Tuning a minibinder against a Cryobacterium prolyl isomerase

The surface this binder covers is built from strands, short helices and loops, and mixes aromatic and aliphatic side chains with polar and charged ones. It belongs to a peptidyl-prolyl cis-trans isomerase from Cryobacterium, and the binder is a helical protein of 65 residues.

Target sequence: MTDLNSKPEIDFPEGAAPEQLEITDVVVGDGAEATAGATVDVHYLGVEFASGDEFDSSWNRGQSINFPLRSLIAGWQEGIPGMKVGGRRKLVVPPHLAYGPAGSGHRLSGQTLIFVIDLLGVS

Starting binder: SNPSEKEEVKETKRKTIRQAKDLLKNGKITKEERKELKRHLKELEKHPYLGIKGVGMIQMLEKRQ

A model of the two together, with the target as the first chain:
């Protein structure tokens, strides 16, 4: 049984990092649907695909983020539309949809990233 | 995306950077939060899209003020 009131757990990934965005609904929500132009209210957890190390978590801050999708990384812009409020979605985001190829100057550049995202609201 | 959407993204970025700078100047934030926020501000100014962690921190700090 999936507990949507707590930070998700992510198992260490097996196999090769995907070349394209992978989208998996862990829980399909029943509320309002996020569109490409939406502002979304989310909890999320982010880990590096290669190591399994957590690099970010809104759960650890005790505060969701509420922000326009168009201003966030491309993998979120492609992967979040179609989610419904109350849902949990896993995204496996290749570097070109995250922080760019290795050498792009971000500490996460060159990394495939795994996000688990809970959609709490859409506006 | 069309030119209007690109300008909207730039404006959101400018607003977010302004919020971070205001927190550094006038915010009630700890020494550790100030150090982390400076690092995120550098990342926000460098990349075309906003870093999710930096956005999250700024929103948390703004709400706490």
């Amino acid at each position: 049984m999936t507990d949507l009131n707590s930070k998700p757990e992510i198992d260490f990934p097996e196999g090769a990092a995907p070349e394209q965005l992978e989208i998996t609904d862990v829980v399909v929500g029943d509320g309002a649907e996020a569109t490409a132009g939406a502002t979304v209210d989310v909890h999320y957890l982010g880990v590096e695909f290669a190591s399994g190390d957590e690099f970010d978590s809104s759960w650890n801050r005790g505060q969701s983020i509420n922000f326009p999708l168009r201003s966030l990384i491309a993998g979120w812009q492609e992967g979040i539309p179609g989610m419904k409020v109350g849902g949990r979605r896993k995204l496996v985001v290749p570097p070109h949809l995250a922080y760019g190829p290795a050498g792009s100057g971000h500490r996460l550049s060159g990394q495939t990233l795994i996000f688990v995202i809970d959609l709490l609201g859409v506006s | 995306s069309n030119p209007s959407e690109k300008e909207e993204v730039k404006e959101t970025k400018r607003k977010t950077i302004r919020q971070a700078k205001d927190l550094l100047k006038n915010g009630k934030i700890t020494k550790e939060e100030r150090k982390e926020l400076k690092r995120h501000l550098k990342e926000l100014e460098k990349h075309p899209y906003l870093g999710i962690k930096g956005v999250g921190m700024i929103q948390m700090l703004e709400k706490r003020q």

All structures here, and all verdicts on whether binding rises, falls or holds, are computed rather than measured. Each candidate makes one mutation in the binder and is compared with the best design so far.

1. Problem: R39, in the binder's second helix, lies near the like-charged target residue R107. Does R39M hold the target more firmly than the starting design? Solution: No, about as firmly, the prediction says. Methionine finds no lasting contact, and removing this repulsion seems to matter little. R39 stays.

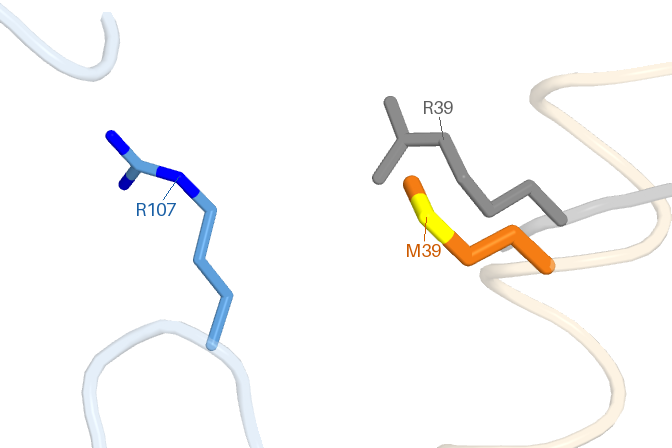
R39M near target R107, with the old side chain gray, the new one orange and target residues blue. The close-ups each come from a single predicted structure, whose polar contacts are dashed; the description keeps to bonds found in a majority of the models.

2. Problem: K53, in the third helix, hydrogen-bonds to the target's F55 backbone and D56, and sits near R107. Tighter or looser binding after K53E? Solution: Much tighter, as modelled. Glutamate forms a salt bridge with R107, and turning repulsion into attraction probably outweighs the lost hydrogen bonds and the nearby negative charge of D56. K53E is carried forward.

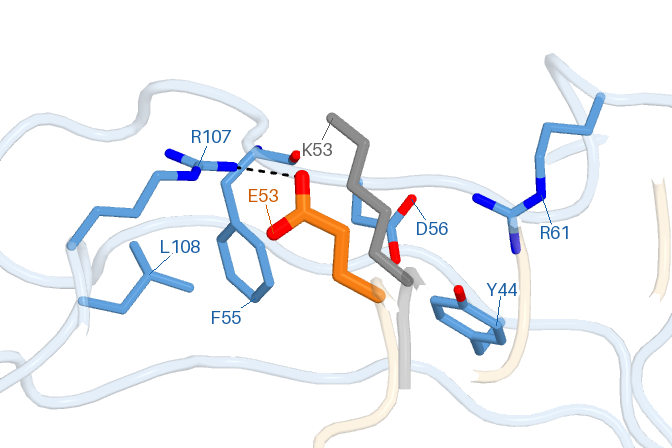
K53E with target F55, D56 and R107.

3. Problem: I52, also in the third helix, nestles among target Y44, L72, I73 and W76, its backbone hydrogen-bonded to Y99. Does I52W reduce affinity? Solution: Yes, predicted affinity falls sharply. Tryptophan keeps those contacts and adds target F115, so lost contacts are not the explanation. The pocket may favor isoleucine's particular shape.

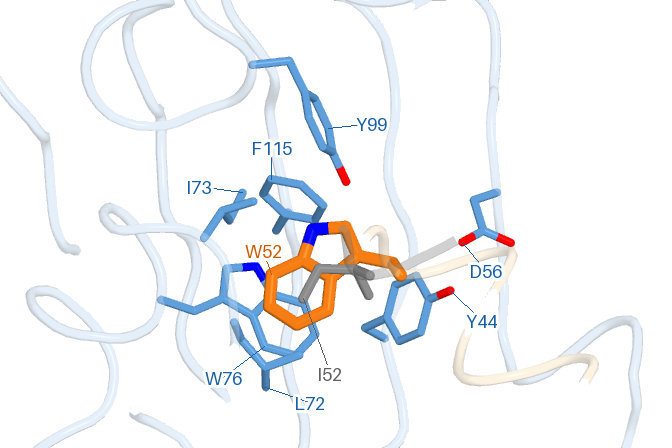
I52W among target Y44, L72, I73, W76 and F115.

4. Problem: V55, in the third helix, rests against target F67. What would you expect from V55F? Solution: Expect much weaker binding. The complex no longer has a reliable predicted arrangement, so new contacts cannot be read from it. There may be too little room for a ring.

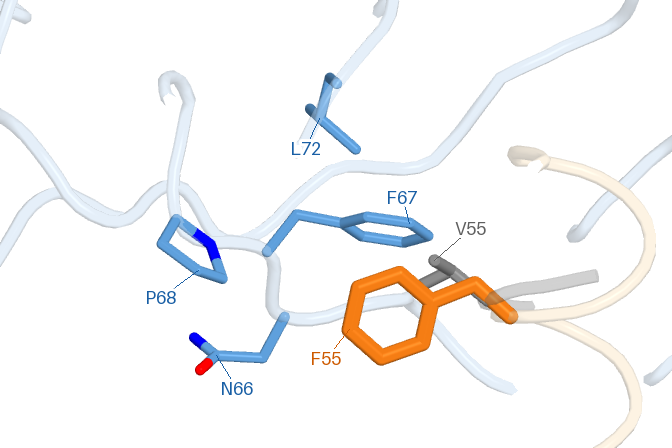
V55F with target N66, F67, P68 and L72.

5. Problem: The binder's E53 leans on target D56 and pairs with R107. Would E53H strengthen the grip? Solution: No, the modelled grip weakens. Histidine hydrogen-bonds to D56, but the salt bridge is gone, and binder I52 loses touch with target I73. A mostly neutral ring is probably a poor substitute for the negative charge.

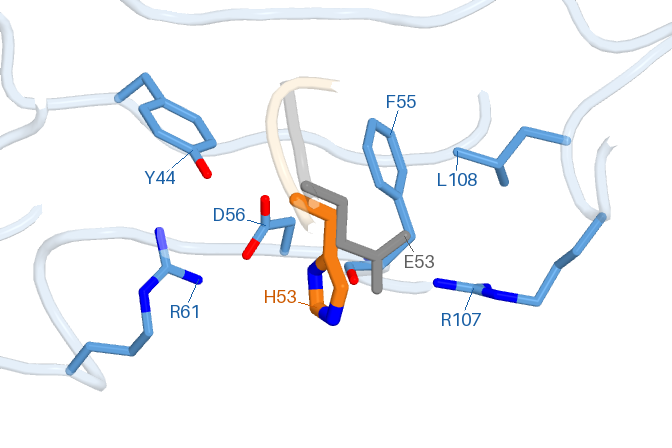
E53H with target F55, D56 and R107.

6. Problem: T12, in the first helix, touches target F67 and S71. Is T12S a stronger binder, a weaker one, or no change? Solution: Much weaker, by prediction. Serine hydrogen-bonds to S71 but gives up the close packing against both residues. Threonine's methyl group likely supplies a nonpolar fit worth more than that bond.

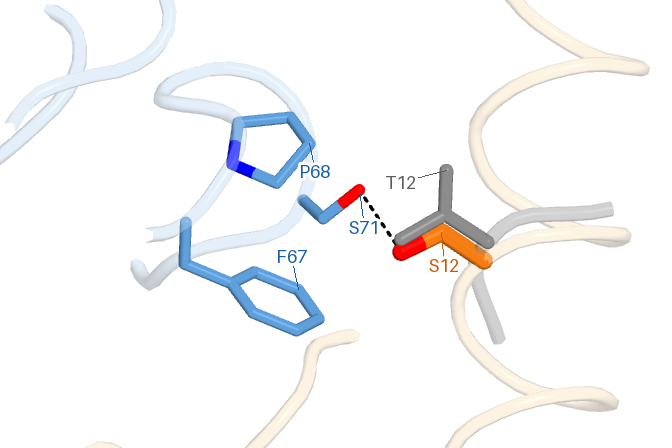
T12S with target F67, P68 and S71.

7. Problem: M60, in the third helix, lies against target R61 and Q63. I'm curious whether M60S holds the target more firmly. Solution: No, computed binding is about the same. Serine only grazes those residues, while binder R39 comes into contact with target R107. The methionine seems to contribute little, but it stays.

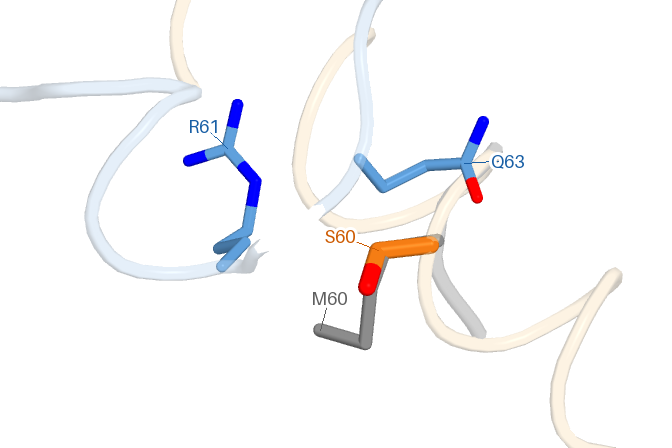
M60S with target R61 and Q63.

8. Problem: E43, in the second helix, touches target H106 and hydrogen-bonds to it and to the R107 backbone. Tighter or looser after E43W? Solution: Tighter, the prediction says. Tryptophan lies against target Y99, G105 and H106, and binder Q59 gains a backbone hydrogen bond to target Q63. A broad aromatic face probably suits this loop surface better than exposed hydrogen bonds do. E43W joins K53E in the best design so far.

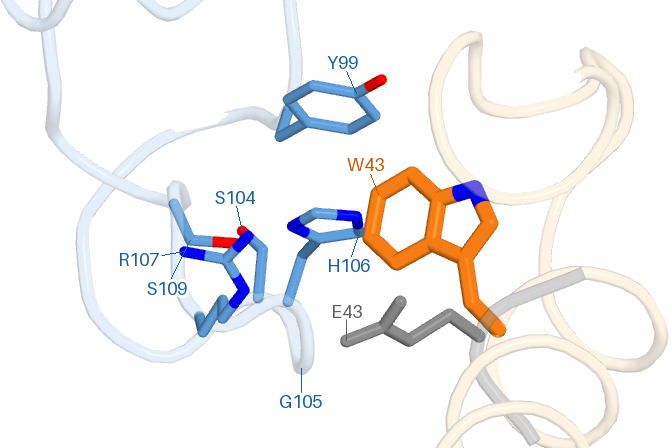
E43W with target Y99, G105, H106 and R107.

9. Problem: Binder I52 now contacts target F115 as well as Y44, L72, I73 and W76. Does I52L reduce affinity? Solution: Yes, computed affinity drops steeply. Leucine gains a backbone hydrogen bond to Y44 but loses F115, and binder Q59 loses its bond to target Q63. Leucine is the same size as isoleucine but branches farther from the backbone, which again suggests that shape matters.

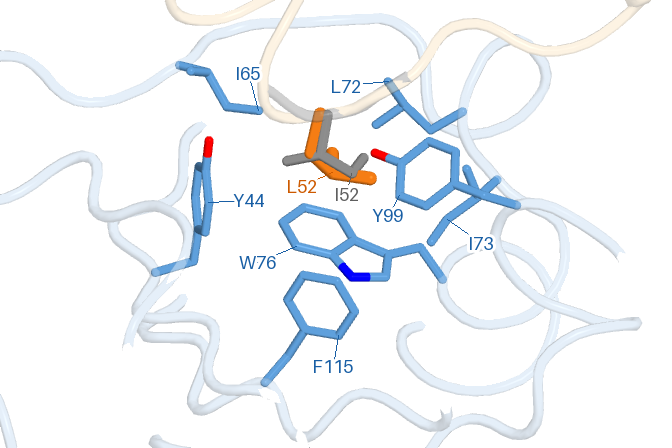
I52L among target Y44, L72, I73, W76 and F115.

10. Problem: With binder I52 in that same hydrophobic pocket, what would you expect from I52M? Solution: Expect weaker binding, though the loss is smaller than with leucine. Methionine touches the same pocket residues plus target I65, and its backbone bonds to Y44 instead of Y99. Binder Y49 also shifts from target S71 toward I73. A flexible chain may adapt to the pocket without matching isoleucine's fit.

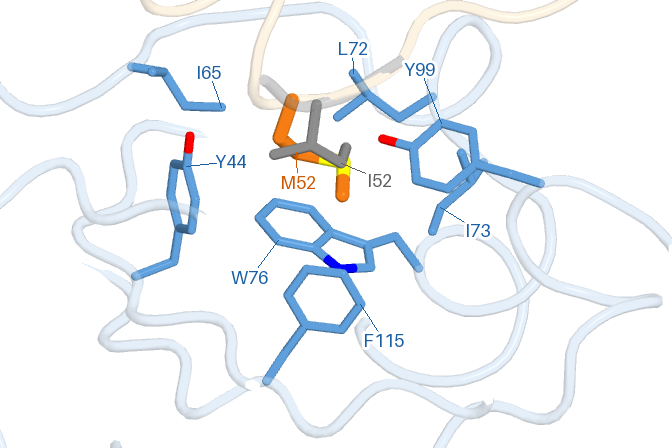
I52M among target Y44, I65, I73, W76 and F115.

11. Problem: Binder E53 is attracted to target R107 but shares a charge with neighboring D56. Would E53Q strengthen the grip? Solution: No, the predicted grip weakens. Glutamine touches target F55 and D56 and bonds to the F55 backbone, while binder E36 takes over pairing with R107. Since glutamine is nearly glutamate's shape, the charge seems to be needed at position 53 itself.

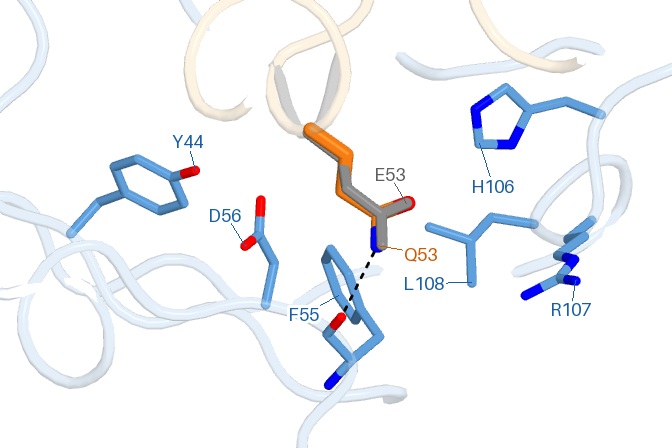
E53Q with target F55, D56 and R107.

12. Problem: Y49, in the loop before the binder's third helix, touches target S71 and L72. Where does Y49L belong: stronger, weaker or no change? Solution: Stronger, as computed. Leucine keeps both contacts and adds target I73. A compact aliphatic side chain may settle into this largely nonpolar stretch more easily than a ring does. Y49L is kept, alongside K53E/E43W.

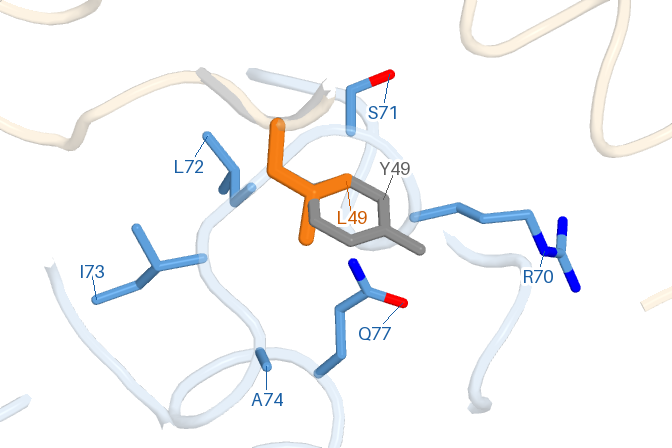
Y49L with target S71, L72 and I73.

13. Problem: Binder E53 now rests against target F55 and D56 while pairing with R107. Does E53I hold the target more firmly? Solution: No, far less firmly in the model. Isoleucine adds contact with target L108 but cannot form the salt bridge. Binder H47 and L50 also lose hydrogen bonds to the target's S104 and I73 backbones. Extra nonpolar contact apparently cannot replace the charge.

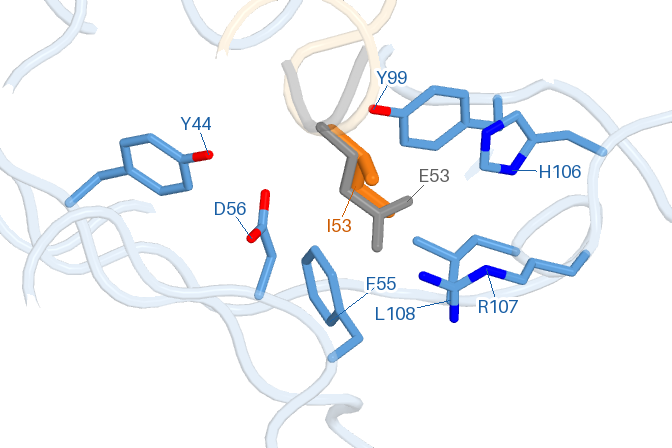
E53I with target F55, D56, R107 and L108.

14. Problem: Binder W43 covers target Y99, G105 and H106. Tighter or looser after W43E? Solution: Much looser, by prediction. Glutamate touches and hydrogen-bonds to H106 but leaves Y99 and G105, and binder L49 loses contact with target S71 and L72. The tryptophan may help seat the neighboring binder loop as well as make contacts of its own.

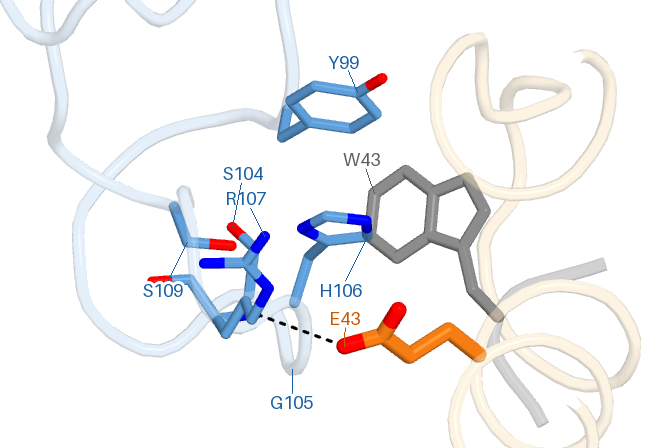
W43E with target Y99, G105 and H106.

15. Problem: V9, in the first helix, lies against target R70. Does V9D reduce affinity? Solution: Yes, predicted affinity decreases. Aspartate forms a salt bridge with R70, but binder E5 loses its own, and binder T12 slips off target S71. The mutation seems to trade one ion pair for another at a cost in packing.

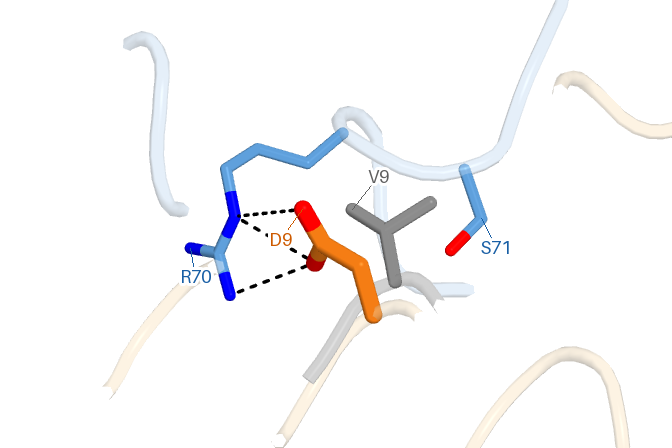
V9D with target R70 and S71.

16. Problem: Binder E53 still sits against target F55 and D56 and pairs with R107. What would you expect from E53T? Solution: Expect much weaker binding. The prediction settles on no dependable complex, so the new contacts are unknown. Threonine is short and uncharged, and presumably cannot stand in as a partner for R107.

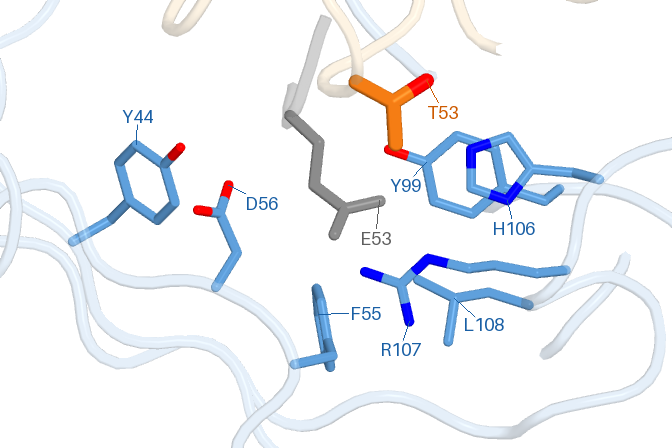
E53T laid onto the earlier design's pose, with target F55, D56 and R107.

The best design overall is candidate 12, carrying K53E/E43W/Y49L. It is predicted to bind far better than the starting design, and its interface is modelled with confidence.

Final binder: SNPSEKEEVKETKRKTIRQAKDLLKNGKITKEERKELKRHLKWLEKHPLLGIEGVGMIQMLEKRQ

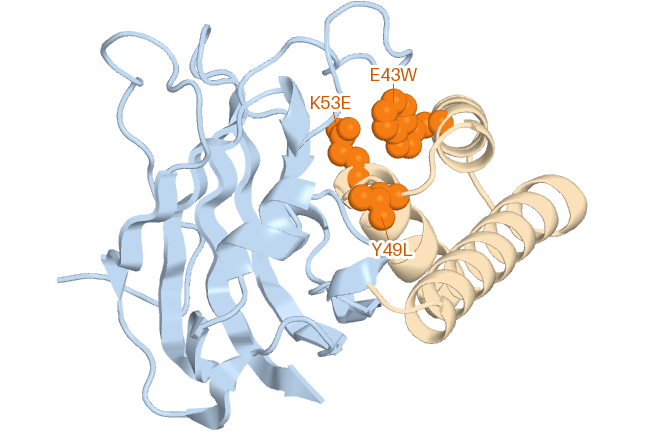
The final complex, with the target pale blue, the binder pale orange and the side chains changed by K53E/E43W/Y49L as orange spheres.

So what does this target want? The predictions favor isoleucine at binder position 52, in the pocket of target Y44, L72, I73, W76 and F115, and glutamate at 53, paired with target R107. Around these, they favor tryptophan at 43 against target Y99, G105 and H106, and leucine at 49 along target S71, L72 and I73. Small branched side chains also do best among those tried: T12 and V55 against target F67, and V9 against target R70. Binder positions 39 and 60 each tolerate the one change tested.

The same predictions argue against reshaping the side chain at 52, removing the negative charge at 53, putting a bulky ring at 55, trimming the methyl group at 12, returning to glutamate at 43, or adding an acid at 9, where binder E5 already pairs with target R70.